Reshaping a minibinder for a YbaB/EbfC family protein

The surface our binder covers is mostly helical, a stretch of methionines and leucines mixed with glutamines, with a phenylalanine near the end of the chain. It belongs to a YbaB/EbfC family nucleoid-associated protein from a Saprospiraceae bacterium.

Here is the target: MIDQLFGNLEEQQKQMKENLRKIPVTVQSADGAISIEMNAAREIRNVSISESALEENGVEYVEDILVTLLNEAMDKVQIEESNAMQTQMQQLLPGGLGGLSSLFK

And here is the starting binder, 81 residues in three helices: GPRTRLERARALADRLIEIILVFAEVGSPPALEPLLRRFREAVEESGIEDPEVRRELERVGRVWEEAIERAAERERRERER

In silico complex, binder last:
Amino acid sequence: MIDQLFGNLEEQQKQMKENLRKIPVTVQSADGAISIEMNAAREIRNVSISESALEENGVEYVEDILVTLLNEAMDKVQIEESNAMQTQMQQLLPGGLGGLSSLFK
Amino acid sequence: GPRTRLERARALADRLIEIILVFAEVGSPPALEPLLRRFREAVEESGIEDPEVRRELERVGRVWEEAIERAAERERRERER
Repeated sequence: MIDQLFGNLEEQQKQMKENLRKIPVTVQSADGAISIEMNAAREIRNVSISESALEENGVEYVEDILVTLLNEAMDKVQIEESNAMQTQMQQLLPGGLGGLSSLFK
Repeated sequence: GPRTRLERARALADRLIEIILVFAEVGSPPALEPLLRRFREAVEESGIEDPEVRRELERVGRVWEEAIERAAERERRERER
């Protein structure tokens, strides 16, 4: 059972944000030379660009890869946000949303 | 009986609304919208015909929709700065 049943909404919001912070989202280029580390609370934790990626390909290449990686990371963050909410809802509904009919027979 | 079903529906609706309000402050509109759609589909697929139970479940959907709208408005204001 969710403790205190959301008796303090502000505290529960802070706790949920901390839970999302614990969920990592990492994206990287195919060779691993460019990577972005985020969490599901939408915080960017690290951007890594290898020296060789910049020297061998130049700034425009790195910029193009970063745009791609940032969009990919944001998509993954949205999935993890939805998963976290769905997990909390499943604690209330055995069988998930598909169990609504059995609850009200 | 019907009173017990309504009591369960109200309790469930209240608990879902609390979860929705928590996620509306920390989540994003794109994360919330698919789950609202799935919730409304599940209510329709459930075959629940009791009008009072349906009203409680529809109340959850309205709160969810308002929470998404509030989160989207917050994001628009931040972009306009």

Every structure and shift in binding we discuss comes from computation, not from experiment.

At the outset, the binder's first helix runs from the target's F104, past its L92 and M85, to its Q13 and M16. The second helix returns along the target from Q78 to S101, and the third reaches the target's M85, M89 and F104. Each round alters the working design, meaning the best binder so far, and changes always refer to binder residues.

1. F23W leaves predicted affinity about the same. In the first helix, the binder's F23 lies against the target's M16, A84, M85 and Q88. Tryptophan also reaches target L20 and hydrogen-bonds to Q88, but the binder's I19 and V26 give up contacts, which may cancel the benefit. We keep phenylalanine.

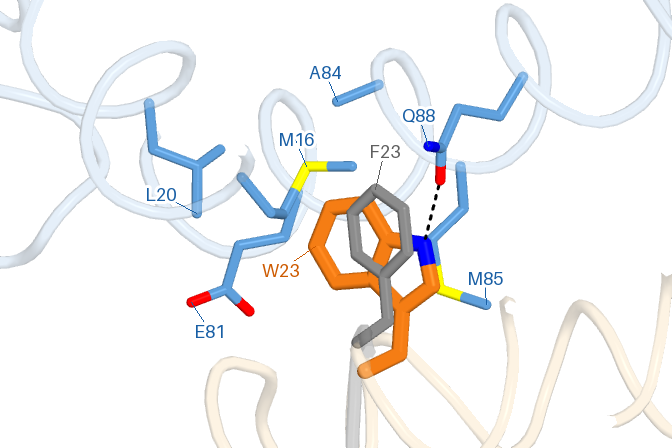
F23W is shown with the old side chain in gray, the new one in orange, and target residues including M16, M85 and Q88 in blue. Dashes in these pictures mark polar contacts in a single prediction; only those that persist from model to model count as bonds in the text.

2. I19K brings a predicted gain. The first-helix isoleucine touches the target's M85, Q88, M89 and L92; lysine stays against L92 and hydrogen-bonds to Q88. Among other shifts, binder E18 bonds to target Q12 and binder F23 reaches target M89. A long carbon chain with a polar tip plausibly suits this border between leucine and glutamine. K19 enters the working design.

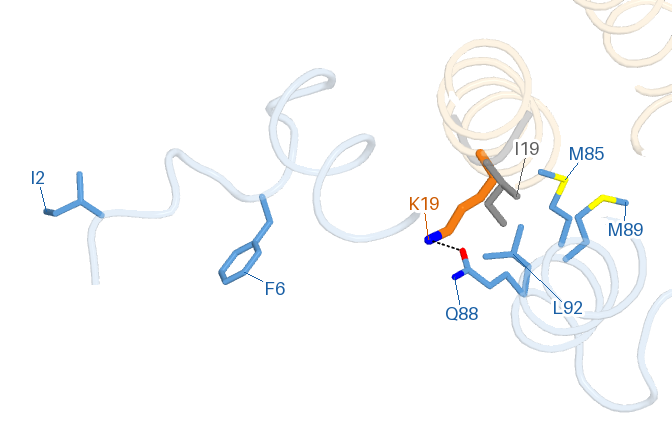
I19K is shown beside target M85, Q88, M89 and L92.

3. With E18S, the design is predicted to bind about as well as before. Serine gives up this first-helix glutamate's hydrogen bond to target Q12 and only grazes the target's L9 and Q12. That bond seems to be worth little, and E18 stays.

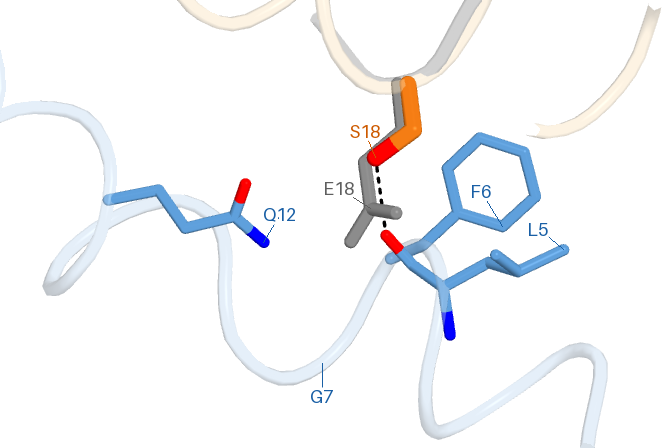
E18S is shown near target L5, F6, G7 and Q12.

4. L32I makes no appreciable difference to predicted binding. In the second helix, leucine only brushes target M85, while isoleucine rests against it. The closer fit brings no evident advantage, so leucine remains.

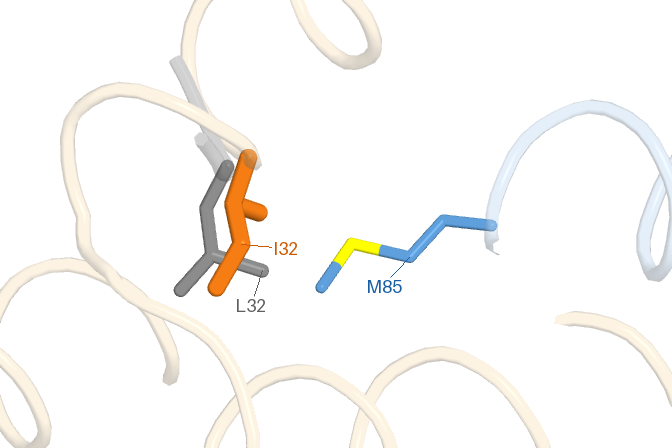
L32I is shown next to target M85.

5. Predicted affinity holds steady with E25S. Near the end of the first helix, glutamate and serine both lie against target Q13, suggesting that this contact needs no negative charge. The change is set aside.

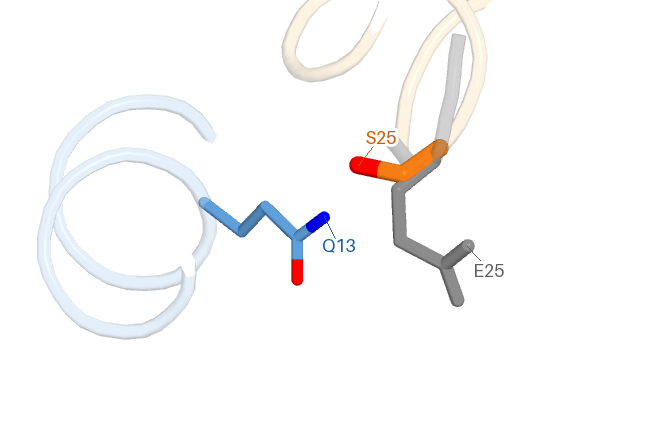
E25S is shown next to target Q13.

6. L12M and R15L together give an equally good predicted binder. Methionine retains leucine's contacts with the target's L93 and F104 and adds L100. Farther along the first helix, however, the new L15 makes less contact with target L92 than arginine does, and binder L16 loses touch with it. The effects could offset each other or both be small; neither change is kept.

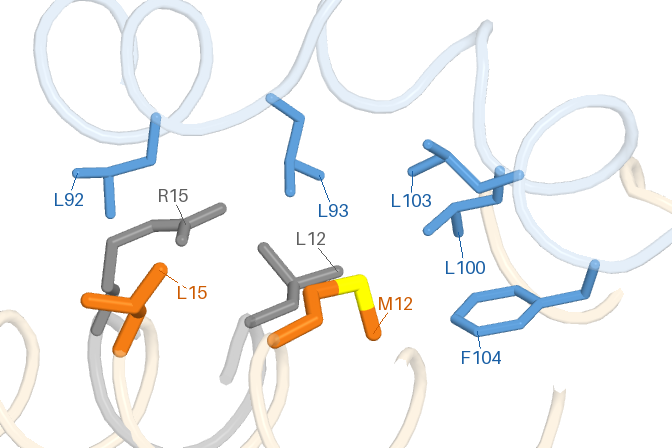
L12M and R15L appear with target L92, L93, L100, L103 and F104.

7. R38S produces neither a predicted gain nor a loss. At this second-helix position, both arginine and serine scarcely reach target Q86, so there is apparently little to disturb. Arginine stays.

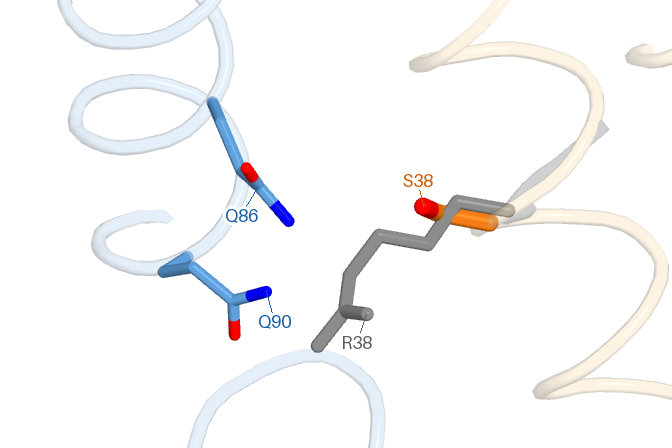
R38S is shown near target Q86 and Q90.

8. P34V is predicted to bind better. Proline skims target S82, valine skims the target's Q78 and S82, and binder A31 loses its backbone hydrogen bond to S82. The contacts do not explain the improvement. One possibility is that valine steadies the second helix by supplying the backbone amide hydrogen that proline lacks. We carry V34 forward.

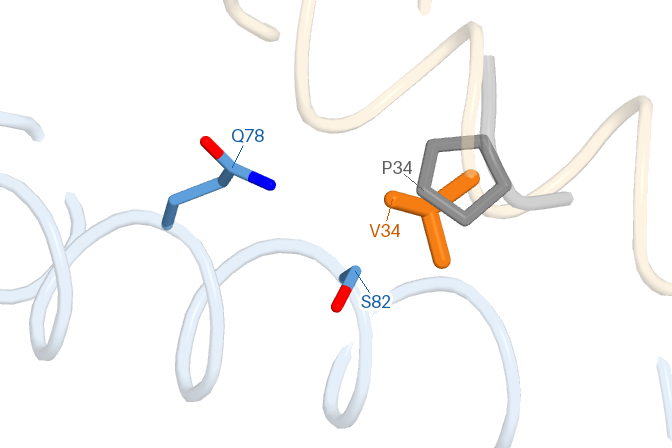
P34V is shown near target Q78 and S82.

9. F23W, now alongside K19 and V34, again leaves predicted affinity level. Tryptophan keeps the ring's contacts with the target's M85 and M89, leaves M16, and hydrogen-bonds to Q88. Binder L16, L32 and R38 gain contacts, but binder K19 loses its hold on target Q88 and L92. This looks like an even exchange, and F23 remains.

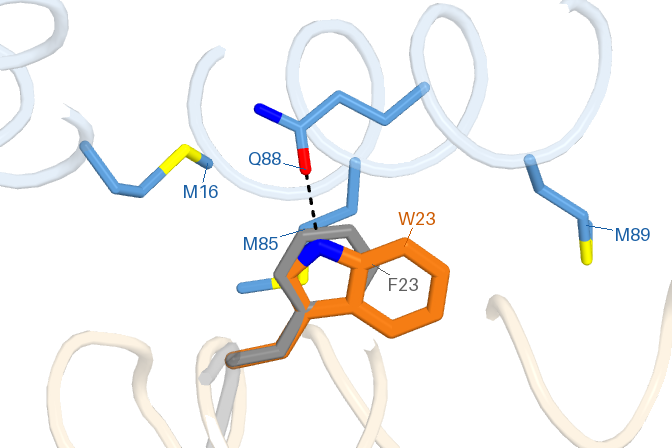
F23W appears among target M16, M85, Q88 and M89.

10. R15M is predicted to bind much like the working design. Methionine settles against target L92, which arginine now hardly reaches. Extra nonpolar contact here is apparently insufficient by itself, and the change is dropped.

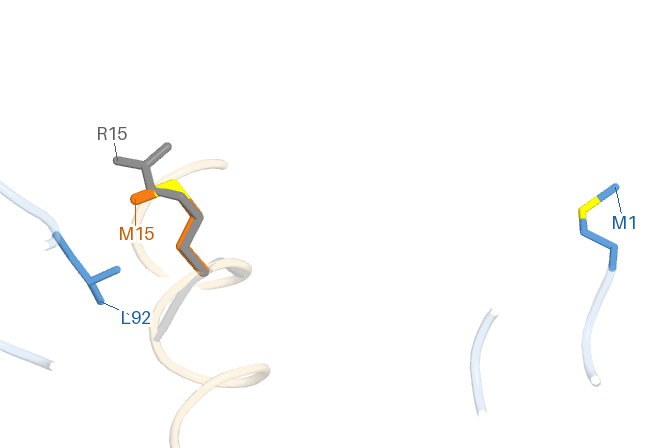
R15M is shown with target M1 and L92.

11. For R5N, predicted binding is essentially unchanged. Early in the first helix, asparagine preserves arginine's contact with target F104 and adds a hydrogen bond to its backbone, while binder R8 leans onto target L103. A bond near the end of a chain may do little more than replace one to water. We retain R5.

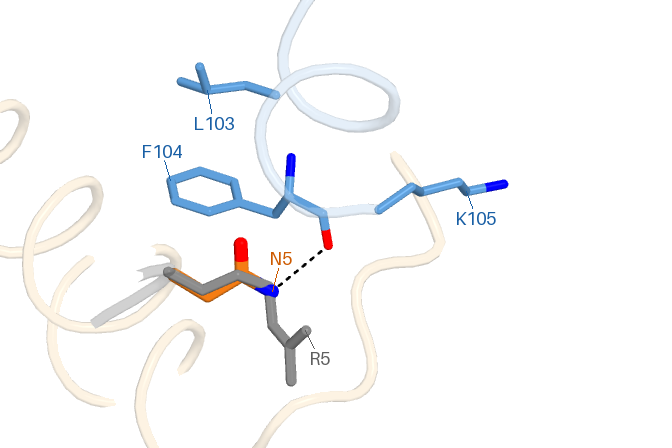
R5N is shown beside target L103, F104 and K105.

12. F23Y makes a poorer predicted binder. The ring still meets the target's M16, M85 and M89, and now hydrogen-bonds to the M85 backbone. It no longer touches target Q88, and binder K19 loses its bond to that glutamine. That bond also vanishes in round 9 without penalty, so a likelier cause is the cost of placing a hydroxyl among methionines. Phenylalanine stays.

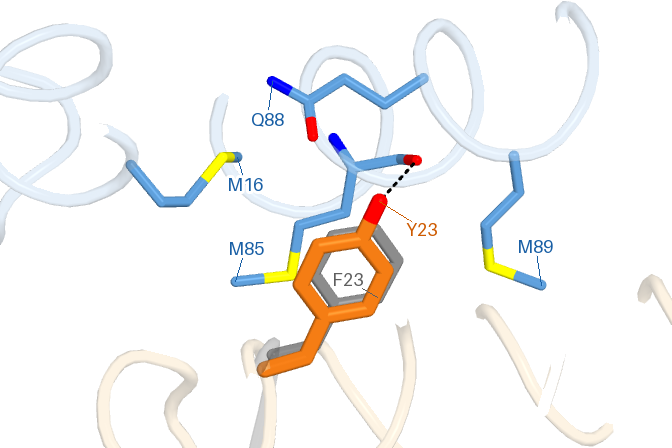
F23Y appears among target M16, M85, Q88 and M89.

13. With R15Y and W64F, predicted affinity is higher. Where arginine only grazes target L92, tyrosine lies against it and hydrogen-bonds to its backbone. In the third helix, W64 touches target M89, whereas phenylalanine has no lasting target contact. Among other adjustments, binder K19 moves its hydrogen bond from target Q88 to Q12, and binder F23 reaches target L92. Tyrosine offers an appealing explanation, but neither change is tested alone, so we cannot divide the credit. Both join the working design.

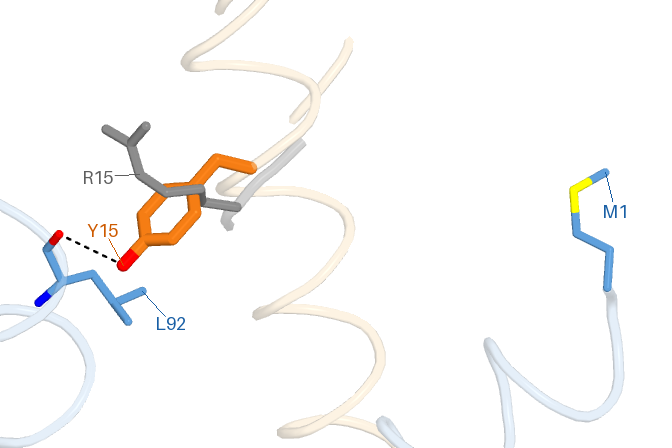
R15Y is shown with target M1 and L92.

14. L12F gives a predicted loss. Leucine now touches only target F104, while phenylalanine also reaches L93 and L100. Elsewhere, binder Y15 loses its bond to target L92, binder F23 leaves target M85, and binder I48 leaves target S101. Flexible methionine is tolerated here in round 6, so the rigid ring may be nudging the partners out of alignment. We keep L12.

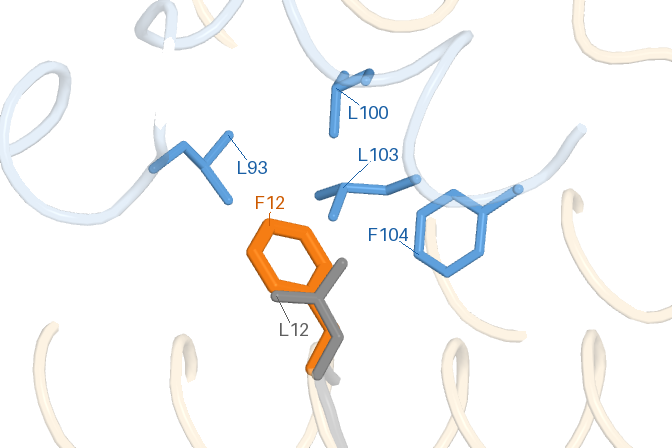
L12F appears with target L93, L100, L103 and F104.

15. L21E has little effect on predicted affinity. This first-helix leucine has no persistent partner on the target, and glutamate only brushes target Q13. Binder I48 again loses target S101, which suggests that contact is dispensable. The change is not adopted.

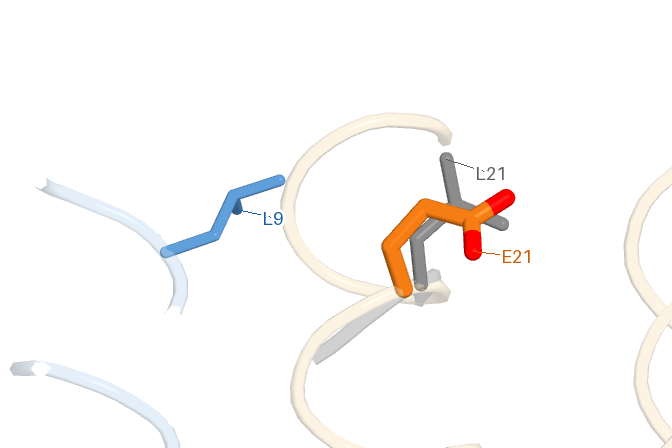
L21E is shown near target L9.

16. V22P with E25D is predicted to bind far worse. Valine sits against the target's Q12, Q13 and M16, and proline retains only Q13. Aspartate loses glutamate's contact with Q13. Binder F23 also parts from target M89 and L92, although binder F39 and F64 pick up M89. Proline probably distorts the first helix, and the tolerance for serine at position 25 points the same way, but aspartate could contribute. Both are discarded.

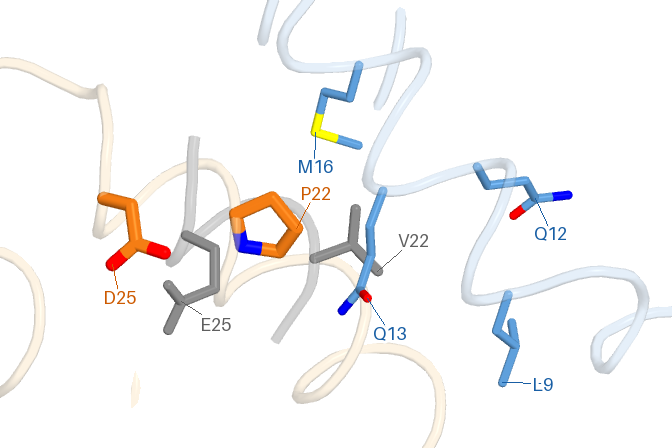
V22P and E25D appear with target L9, Q12, Q13 and M16.

17. Combining L21E and F23W yields a comparable predicted binder. Glutamate skims the target's L9 and Q13, where leucine has no firm contact. Tryptophan covers much the same patch as phenylalanine and hydrogen-bonds to target Q88. Binder Y15 loses its bond to the target L92 backbone, so that bond appears either dispensable or compensated. The working design stands.

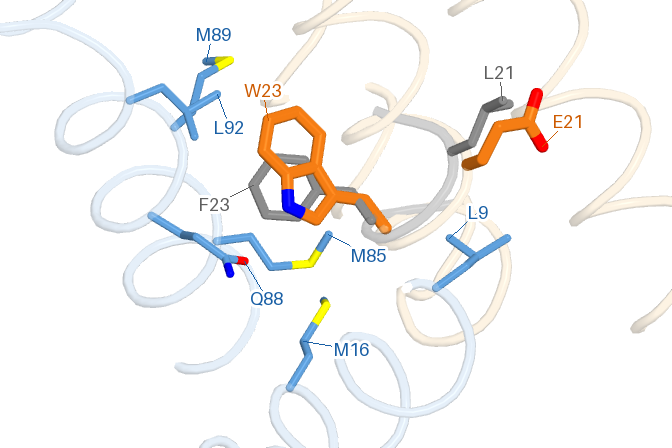
L21E and F23W appear with target L9, M16, M85, Q88, M89 and L92.

18. S28K and R38N bring a large predicted loss. In the loop after the first helix, serine hydrogen-bonds to the target's Q78 and E81. Lysine keeps the backbone bond to E81 but loses the side-chain bonds, and lies against the target's E81 and positively charged R42. Asparagine preserves arginine's bond to target Q86, though binder V34 loses contact there. Since position 38 accepts serine in round 7, suspicion falls on the bulk and charge of lysine, without proof. Neither change is kept.

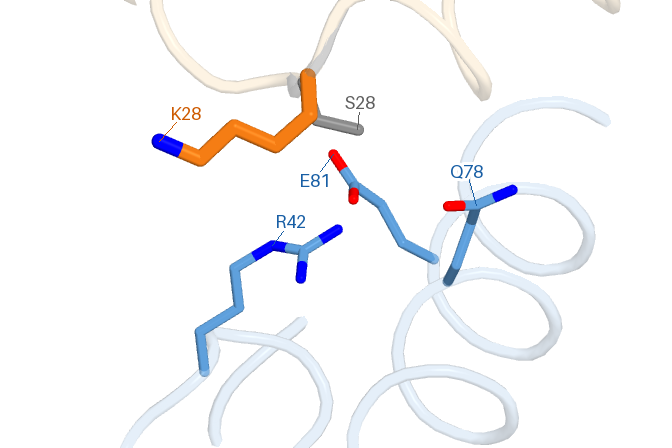
S28K is shown beside target R42, Q78 and E81.

19. Predicted affinity is far lower with I48Y. From the loop after the second helix, isoleucine nestles against the target's L100, S101 and F104; tyrosine touches only F104. Its long, polar-tipped ring presumably cannot fit the niche that a compact, branched side chain fills. Isoleucine stays.

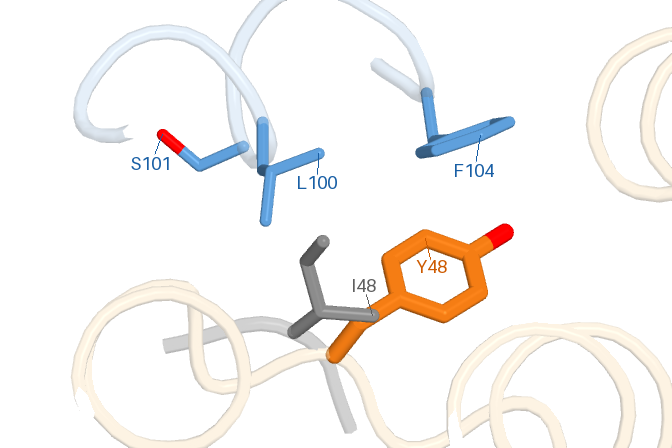
I48Y is shown beside target L100, S101 and F104.

The best design overall comes from round 13. It carries R15Y, I19K, P34V and W64F, and is predicted to bind far better than the starting binder, with a confidently modelled interface.

Its sequence is: GPRTRLERARALADYLIEKILVFAEVGSPPALEVLLRRFREAVEESGIEDPEVRRELERVGRVFEEAIERAAERERRERER

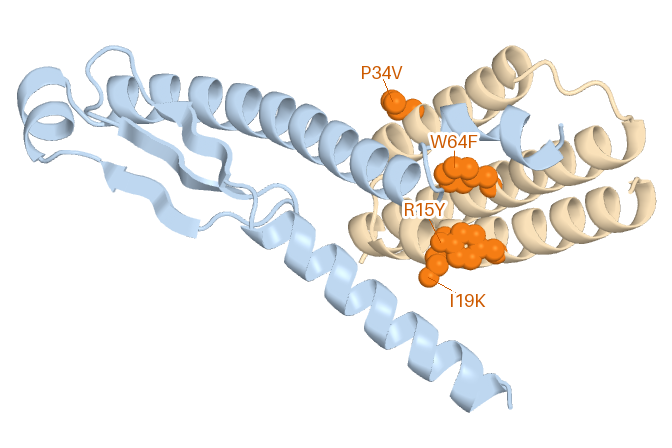
The whole final complex shows the target in pale blue and the binder in pale orange, with side chains that differ from the start as orange spheres.

So what does this target want? At the center, the predictions favor an aromatic ring at binder position 23, among the target's M16, M85 and M89: phenylalanine serves, tryptophan matches it, and tyrosine does worse. Beside that patch they favor side chains that combine a nonpolar body with a polar tip, namely lysine at 19 and tyrosine at 15, though the tyrosine is supported only together with phenylalanine at 64. In the second helix, they prefer valine to proline at 34.

At one end of the interface, the predictions favor aliphatic residues, the binder's L12 and I48, against target F104. At the other, they favor keeping the binder's small S28, bonded to target Q78 and E81, and its V22, against target Q12, Q13 and M16. They argue against aromatic rings at binder positions 12 and 48 and, less certainly because those changes come in pairs, against proline at 22 and lysine at 28. An added contact or hydrogen bond often brings no predicted gain, so judge each one alongside what its neighbors give up.